The target is a bacterial DUF4177 domain-containing protein.

Target sequence: MHDICVPIPHFKDNEIAEVEIKIGDKRSSFNFRVESFSWEFSDSDFSEVPIEQKIAHLRNNIESYDKGWELVQIFTPPQGSKYIQVLFRQRKLKE

Starting nanobody, numbered sequentially along its chain: EVQLLESGGGLVQPGGSLRLSCAASGRTNGIFTMAWFRQAPGKERELVSEIYVLDDTNYADSVKGRFTISRDNSKNTLYLQMNSLKPEDTAVYYCNAIEYYGRSSSSYWGQGTLVTVSS

Predicted structure:
């Protein structure tokens, strides 16, 4: 049994990347998208938001995301970023 | 959209206690912070206490040790236990929720519940 890994090119937040994999006469199709979620919570009045609160909030956003999409990767945000990006995947059904 | 409904206000003597409730309904998954604010007649609205998604809390100095904020996630309800009440605690108390989802943020307010502390 062999696994293959093929990098997907960079694409924008508002784009869906369509990928088709053919192995012999079997065909699998996937959609990929990147979602951005808040990572800076400047509307809070008291103090700096602890990192664990930010992580818990991200988890809640991902868990409430459309169940037709599955989590693939969470990208590390650059220092000071307002947003954190998440890669989702969806298996396409044949038409 | 989040809808907030406060209850539990009333008239109480100094030194007494009240428990305020705020029922949250609608789309609550994106709520990051819930809070209690209060506004006395002729004064600016002020933050009383807040609670984050992992239940870390903050309190205004004027209420520390007397008030306790808490939340029951199974009922989507925020509470404020107010003990050792003083006449200066007399105000309309408002529930607030701050939602972050995707790139967006929104703030929601209840209608308020009146607390009167008087002999």
């Amino acid at each position: 049994m062999h696994d293959i890994c093929v990098p997907i090119p960079h694409f924008k937040d508002n784009e869906i990347a369509e990928v088709e994999i053919k192995i012999g006469d079997k065909r699998s199709s996937f959609n990929f998208r990147v979602e951005s979620f808040s990572w800076e919570f400047s509307d809070s009045d008291f103090s700096e938001v602890p990192i664990e609160q930010k992580i818990a909030h991200l988890r809640n956003n991902i868990e409430s995301y459309d169940k037709g999409w599955e989590l693939v990767q969470i990208f590390t945000p650059p220092q000071g970023s307002k947003y954190i990006q998440v890669l989702f995947r969806q298996r396409k059904l044949k038409e | 959209e989040v809808q907030l409904l406060e209850s539990g206000g009333g008239l109480v003597q100094p030194g007494g206690s009240l428990r305020l409730s705020c029922a949250a309904s609608g789309r609550t998954n994106g709520i990051f912070t819930m809070a209690w604010f209060r506004q006395a007649p002729g004064k600016e609205r002020e933050l009383v206490s807040e609670i984050y998604v992992l239940d870390d809390t903050n309190y205004a100095d004027s209420v520390k040790g007397r008030f306790t904020i808490s939340r029951d996630n199974s009922k989507n309800t925020l509470y404020l236990q107010m003990n050792s009440l003083k006449p200066e605690d007399t105000a309309v108390y408002y529930c607030n929720a701050i939602e972050y989802y995707g790139r967006s943020s929104s703030s929601y307010w209840g209608q308020g519940t009146l607390v009167t502390v008087s002999s």

All structures and binding effects here come from computed models of the complex, not from measurements.

The first design changes the nanobody's Gly102 to Leu in CDR3, where glycine's backbone hydrogen-bonds to the target's Ser38 and Asn61. Does predicted binding increase, decrease or stay unchanged?

Result: It increases, and this design becomes the template for further replacements. Leucine keeps the Ser38 bonds, drops the one to Asn61 and packs against the target's Glu35 and Phe37. It probably covers surface that glycine, with no side chain, leaves bare.

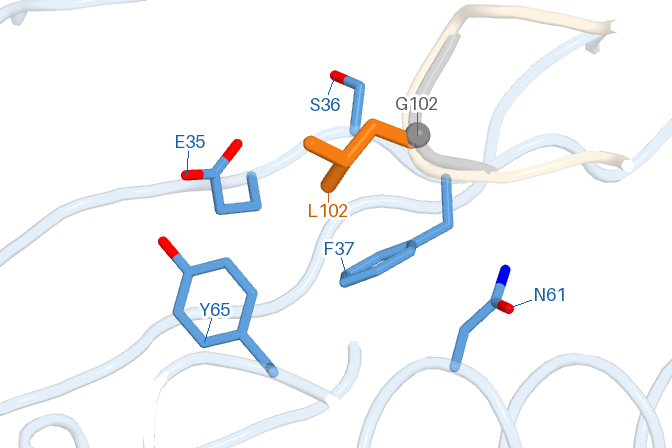
Gly102 to Leu near the target's Glu35, Phe37 and Asn61, with the old residue gray, the new one orange and target residues blue. The close-ups each come from a single predicted structure, whose polar contacts are dashed; the text goes by what most predictions agree on, which may be fewer bonds.

Next come Phe32 to Pro, Tyr101 to Asp and Ser104 to Leu. In CDR1, Phe32 rests against the target's Phe41, Val49, Gln53 and His57. In CDR3, Tyr101 meets target Asn61 and Ser104 grazes Ser38. Is the set beneficial, detrimental or neutral?

Result: Strongly detrimental in the prediction, which yields no reliable complex. Losing two aromatic contacts could be responsible, though no replacement can be singled out.

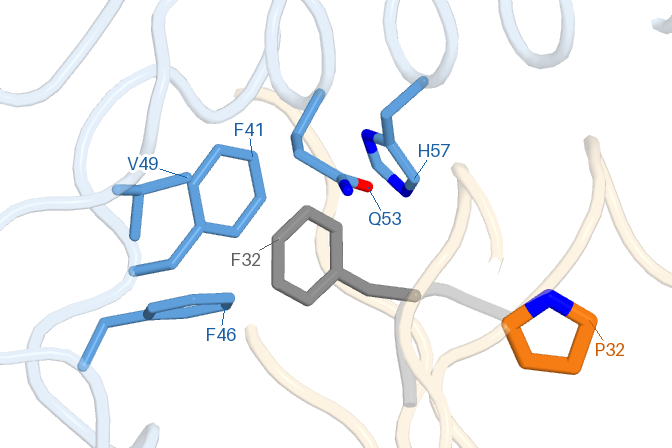
Phe32 to Pro, overlaid on the template's pose, near the target's Phe41, Val49 and His57.

Val53 in CDR2 leans on the target's helix at Gln53. After changing Val53 to Pro, does predicted binding go down?

Result: Yes, sharply, with no convincing placement of the nanobody. Proline restricts the backbone and has no amide hydrogen to donate, so it may distort the loop facing this helix.

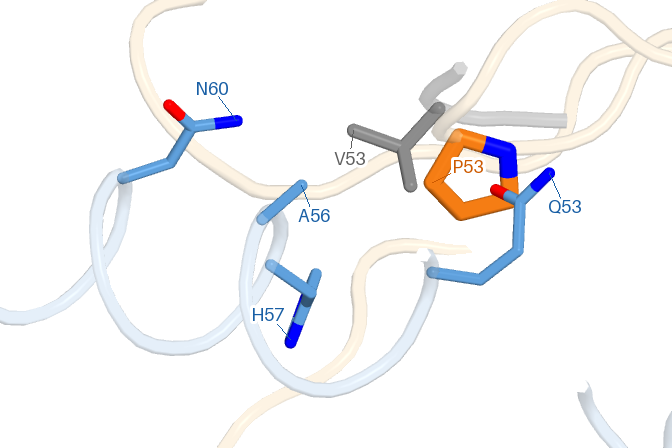
Val53 to Pro, overlaid on the template's pose, beside the target's Gln53, Ala56 and His57.

Arg103 in CDR3 forms a salt bridge with the target's Asp13 and lies against Ser36 and Tyr83. Would Arg103 to Ser be an upgrade?

Result: No, a predicted downgrade. Serine keeps only the Tyr83 contact. Short and uncharged, it cannot replace the salt bridge, which likely explains the loss.

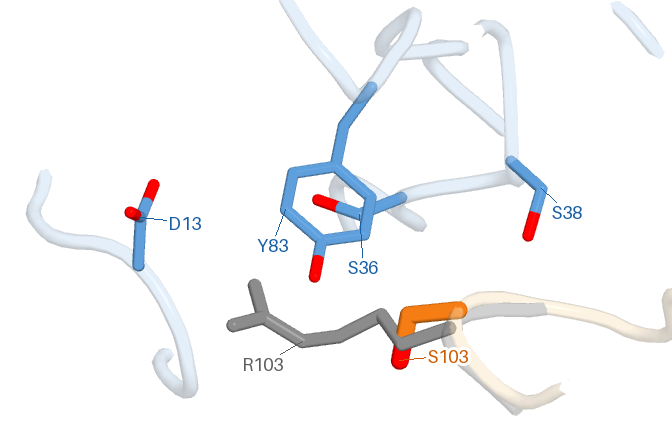
Arg103 to Ser with the target's Asp13, Ser36 and Tyr83.

Ile31 only brushes the target's His57, and Val53 touches target Gln53. Leu54 in CDR2 sits against target Glu52, Gln53 and Ala56, with a backbone hydrogen bond to Gln53. How is binding affected by Ile31 to Val, Val53 to Ala and Leu54 to Tyr?

Result: Very negatively, according to the model, which cannot settle on a binding arrangement. Shrinking one CDR2 side chain while enlarging its neighbor may spoil the fit against the helix.

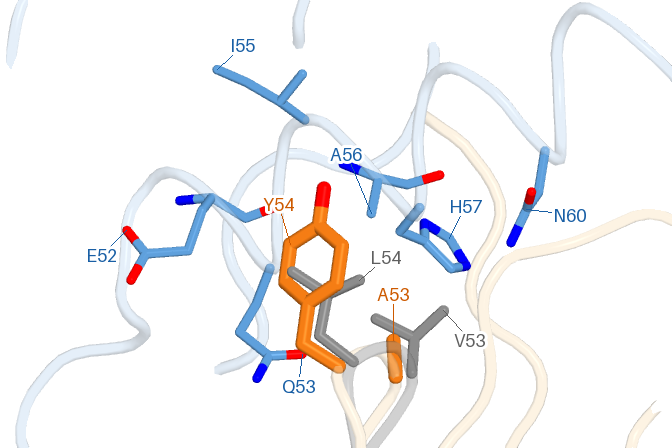
Leu54 to Tyr and Val53 to Ala, overlaid on the template's pose, by the target's Glu52, Gln53 and Ala56.

Are Leu54 to Phe and Arg103 to Tyr likely to hurt the interaction? The leucine lies along the target's helix, and the arginine pairs with target Asp13.

Result: Yes, they are predicted to hurt it badly, leaving no dependable pose. Tyrosine removes the positive charge, as serine did, and phenylalanine may fit the helix poorly.

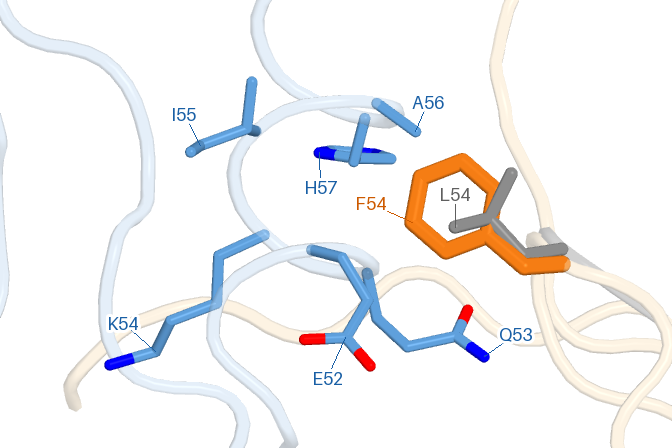
Leu54 to Phe, overlaid on the template's pose, by the target's Glu52, Gln53 and Ala56.

Now take Val53 to Pro, Asp56 to Tyr and Leu102 to Pro. Val53 and Asp56 both engage the target's Gln53, the latter by a hydrogen bond, while Leu102 meets target Glu35, Phe37 and Ser38. Does predicted binding rise, fall or hold?

Result: It falls steeply, and the modelled complex is unreliable. Val53 to Pro did this alone, so we learn little about the other two replacements.

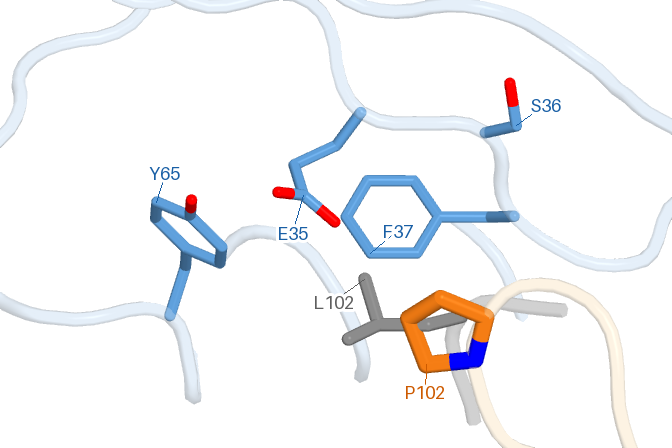
Leu102 to Pro near the target's Glu35, Phe37 and Tyr65.

Asn29 in CDR1 touches the target's Ser64, and Tyr101 touches target Asn61. Which label suits Asn29 to Thr with Tyr101 to Phe: beneficial, detrimental or neutral?

Result: Roughly neutral in the model, so the template stays. Threonine hydrogen-bonds to Ser64, phenylalanine keeps the Asn61 contact, and the nanobody's Leu102 gains a backbone bond to Asn61. The tyrosine hydroxyl appears dispensable.

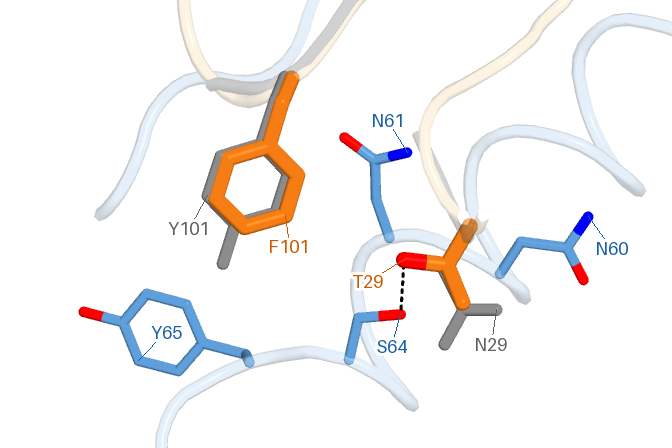
Asn29 to Thr and Tyr101 to Phe with the target's Asn61 and Ser64.

Phe32 covers the patch around the target's Phe41 and Val49, while Tyr52 in CDR2 rests on target Phe46. With Phe32 to Val and Tyr52 to Asn, does binding go down?

Result: Yes, the prediction is far poorer and offers no trustworthy pose. Both new side chains are smaller and may leave this hydrophobic surface uncovered.

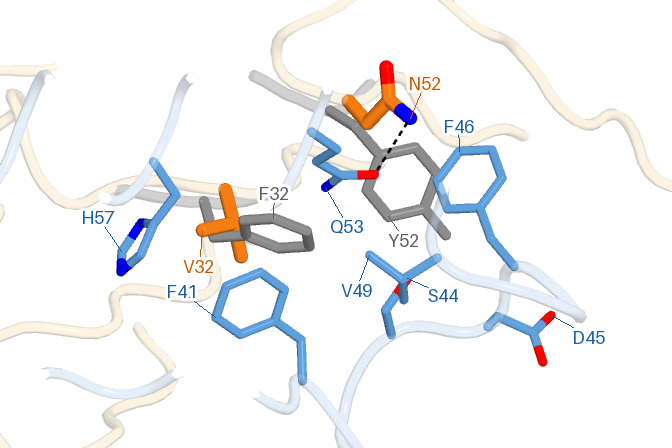
Phe32 to Val and Tyr52 to Asn near the target's Phe41, Phe46 and Val49.

Suppose we change Phe32 to Leu on that same patch, and Thr33 to Val next door, where threonine has no consistent target contact. Would that be an upgrade?

Result: Yes, a predicted upgrade, and the new template. Leucine retains the target's Phe41, Val49 and His57 but not Gln53, and valine reaches Phe46. The nanobody's Val53 also shifts from target Gln53 to Ala56 and His57. Together the pair seems to fit the hydrophobic surface better.

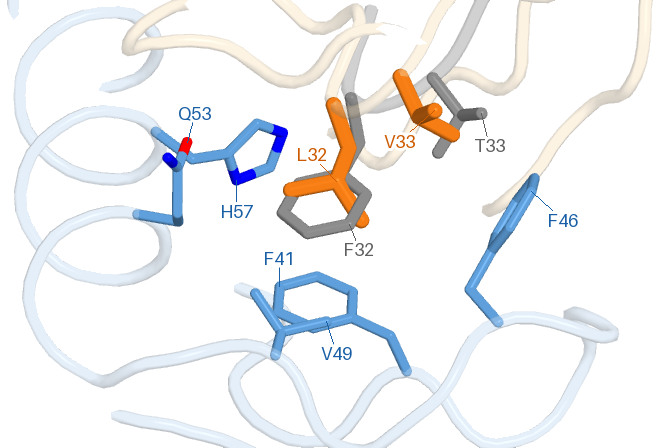
Phe32 to Leu and Thr33 to Val with the target's Phe41, Phe46 and Val49.

Leu102 now touches the target's Glu35, Phe37 and Tyr65 and makes backbone bonds to Ser38, which Ser104 just skims. What do Leu102 to Ile and Ser104 to Gln do to binding?

Result: They weaken it greatly in the prediction. Isoleucine keeps the packing but loses the Ser38 bonds, although Gln104 picks one up. The nanobody's Gly30 also loses its bond to target His57. Isoleucine branches close to the backbone and may pull it out of alignment, but glutamine could contribute too.

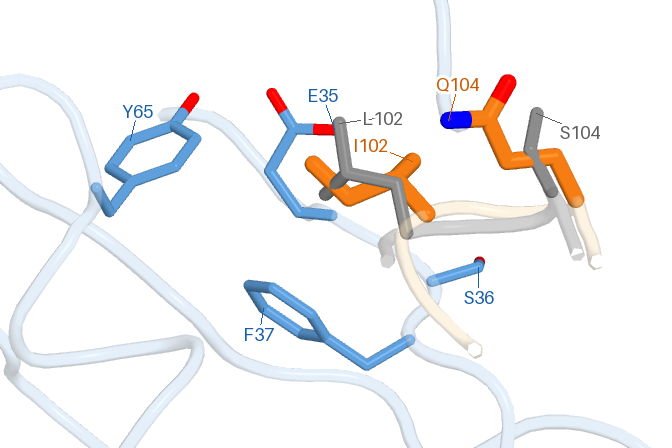
Leu102 to Ile and Ser104 to Gln near the target's Glu35, Phe37 and Tyr65.

Tyr100 in CDR3 lies against the target's Ser38 and Phe41, hydrogen-bonds to Asp43, and binds His57 and Asn61 through its backbone. Ile31 and Ser104 make only glancing contact. Might Ile31 to Leu, Tyr100 to Arg and Ser104 to Leu hurt the interaction?

Result: Yes, the expected damage is large. Arginine forms a salt bridge with Asp43 but loses the Ser38 packing, and Leu102 slips off target Tyr65. Both new leucines remain marginal. A charge pair may be a poor substitute for the ring's fit.

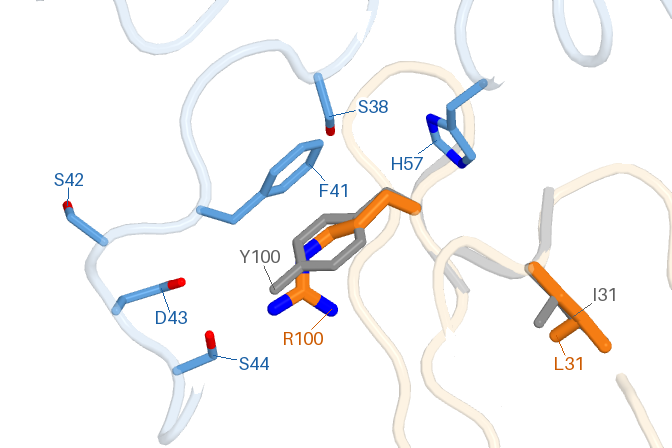
Tyr100 to Arg and Ile31 to Leu near the target's Phe41, Asp43 and His57.

Gly30 in CDR1 makes a backbone hydrogen bond to the target's His57, while the nanobody's Thr57 and Ser107 have no lasting contacts. Do Gly30 to Asn, Thr57 to Ala and Ser107 to Arg increase predicted binding, decrease it or leave it unchanged?

Result: They increase it, and all three enter the template. Asn30 trades the His57 bond for hydrogen bonds to target Asn61 and Ser64, and Arg107 in CDR3 forms a salt bridge with target Asp45. Ala57 stays out of contact. The new polar pairings are the likely cause, though neither is tested alone.

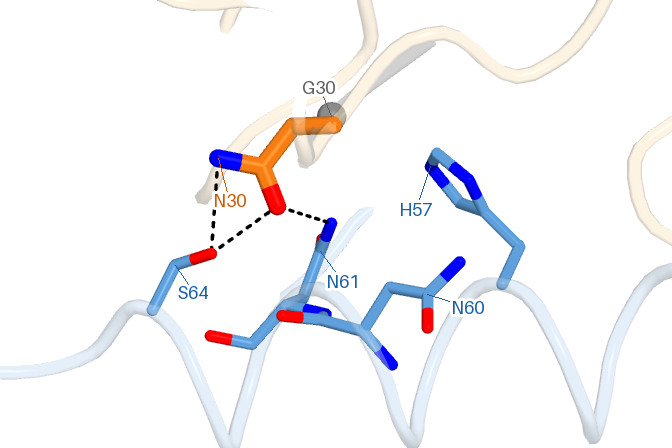
Gly30 to Asn with the target's His57, Asn61 and Ser64.

Tyr52 now rests on the target's Val49 and Gln53, Leu54 on its helix, and Arg103 pairs with target Asp13. Are Tyr52 to Arg, Leu54 to Phe and Arg103 to Ile beneficial, detrimental or neutral?

Result: Heavily detrimental in the model, with no credible complex. Giving up the Asp13 salt bridge while reshaping CDR2 probably disturbs separate parts of the interface at once.

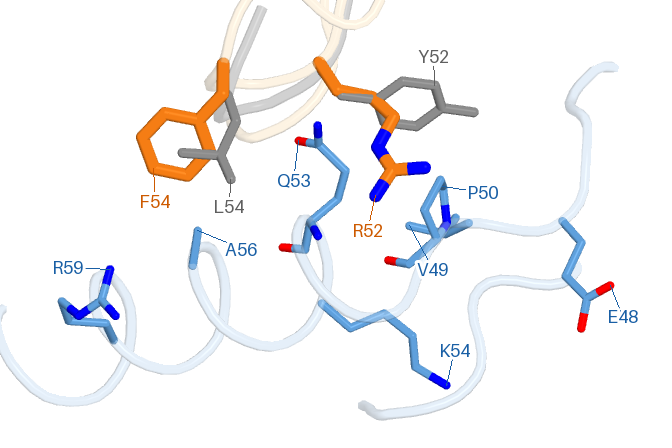
Leu54 to Phe and Tyr52 to Arg, overlaid on the template's pose, near the target's Val49, Gln53 and Ala56.

Tyr100 hydrogen-bonds to the target's Asp43, and Leu102's backbone to target Ser38. After Tyr100 to His and Leu102 to Pro, does predicted binding drop?

Result: Yes, by a lot. Histidine loses the Asp43 bond, and proline loses the Ser38 bonds and the packing on target Tyr65. The nanobody's Arg103 abandons target Asp13, Ser36 and Tyr83 for Glu35. Proline's missing amide hydrogen may unsettle this stretch of CDR3.

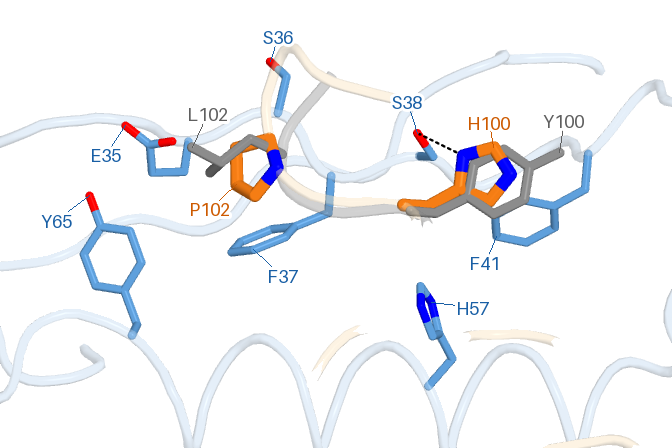
Tyr100 to His and Leu102 to Pro near the target's Phe37, Ser38 and Phe41.

Ile98 in CDR3 touches the target's Phe46. Would Ile98 to Val be an upgrade?

Result: No, the prediction is more of a wash, and isoleucine stays. Valine still reaches Phe46, so the extra carbon seems to matter little.

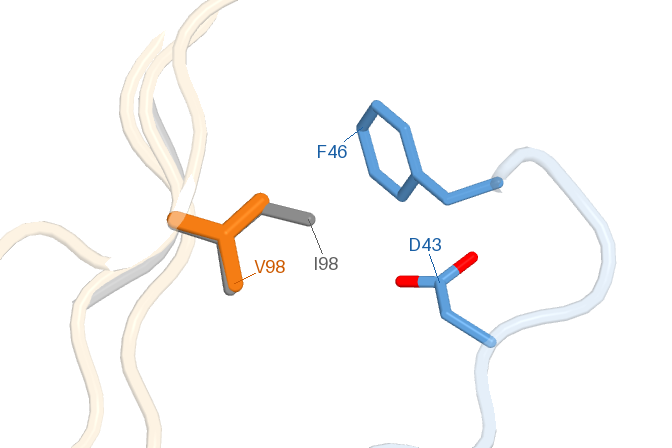
Ile98 to Val with the target's Asp43 and Phe46.

Leu32 covers the target's Phe41, Val49 and His57, Asp56 hydrogen-bonds to target Gln53, and Leu102 lies against target Glu35, Phe37 and Tyr65. How is binding affected by Leu32 to Phe, Asp56 to Leu and Leu102 to Gly?

Result: Negatively, the model says. Phenylalanine keeps the same partners, while Leu56 touches target Pro50 and Gln53 without the hydrogen bond. Glycine holds the Ser38 bonds but loses the packing, and the first design suggests that accounts for some of the decline.

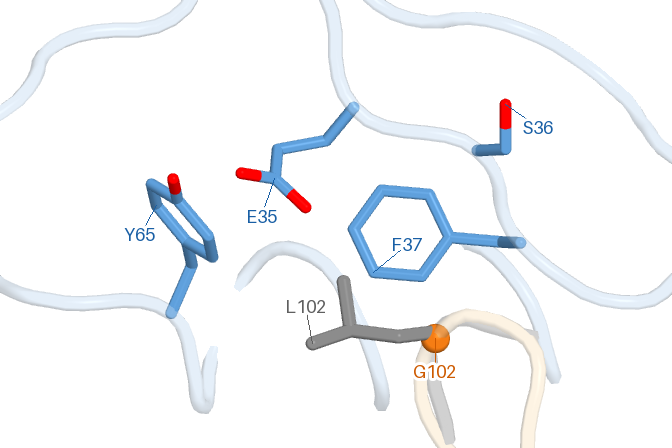
Leu102 to Gly near the target's Glu35, Phe37 and Tyr65.

Tyr101 sits against the target's Asn61 and Ser64. Is Tyr101 to Arg likely to harm the interaction?

Result: Yes, it is predicted to. Arginine hardly reaches Asn61 and loses Ser64, even though Leu102 gains a backbone bond to Asn61. Since phenylalanine was tolerated earlier, a flat ring probably suits this spot better than a flexible, charged chain.

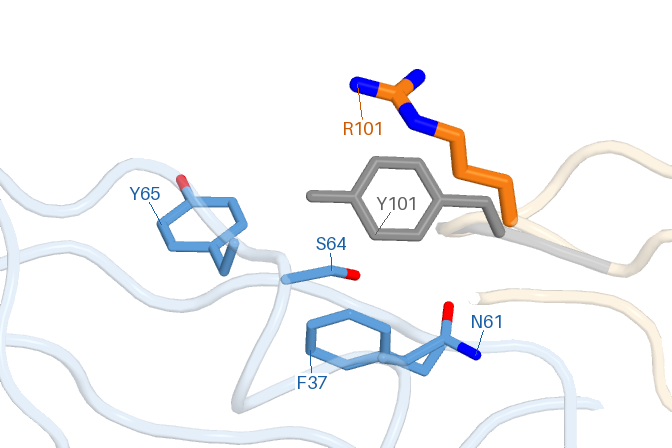
Tyr101 to Arg with the target's Asn61, Ser64 and Tyr65.

The best design overall carries Gly30 to Asn, Phe32 to Leu, Thr33 to Val, Thr57 to Ala, Gly102 to Leu and Ser107 to Arg. It is predicted to bind far better than the starting nanobody, with a confidently modelled interface.

Final sequence: EVQLLESGGGLVQPGGSLRLSCAASGRTNNILVMAWFRQAPGKERELVSEIYVLDDANYADSVKGRFTISRDNSKNTLYLQMNSLKPEDTAVYYCNAIEYYLRSSSRYWGQGTLVTVSS

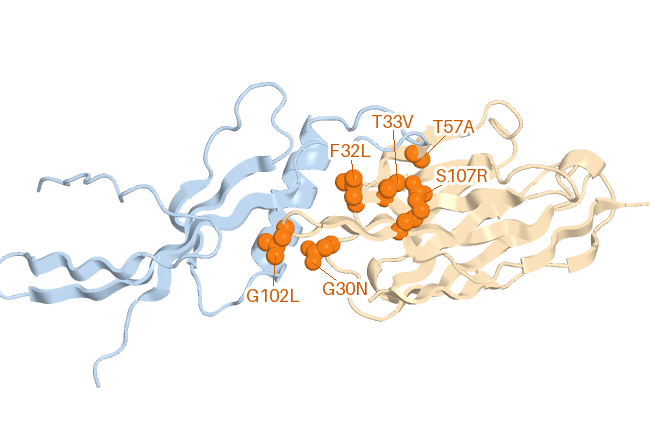
The final complex, with the target pale blue, the nanobody pale orange and side chains that differ from the start as orange spheres.

Against this target, the predictions favor hydrophobic packing supported by well-placed polar contacts. The nanobody's Leu32 and Val33, with Ile or Val at 98, cover the target's Phe41, Phe46 and Val49. Tyr52, Val53, Leu54 and Asp56 fit the target's helix around Gln53. In CDR3, the models prefer tyrosine at 100, an aromatic ring at 101 and leucine at 102, which packs on target Phe37 while its backbone bonds to Ser38. Arg103 and Arg107 pair with the target's Asp13 and Asp45, and Asn30 bonds to target Asn61 and Ser64.

On the nanobody, the clearest things to avoid are proline at 53, arginine at 101 and serine in place of Arg103. Aromatics at 54, proline or valine at 32, replacements of Tyr52 or Tyr100, and proline or isoleucine at 102 also fare badly in the predictions, though only ever alongside other changes.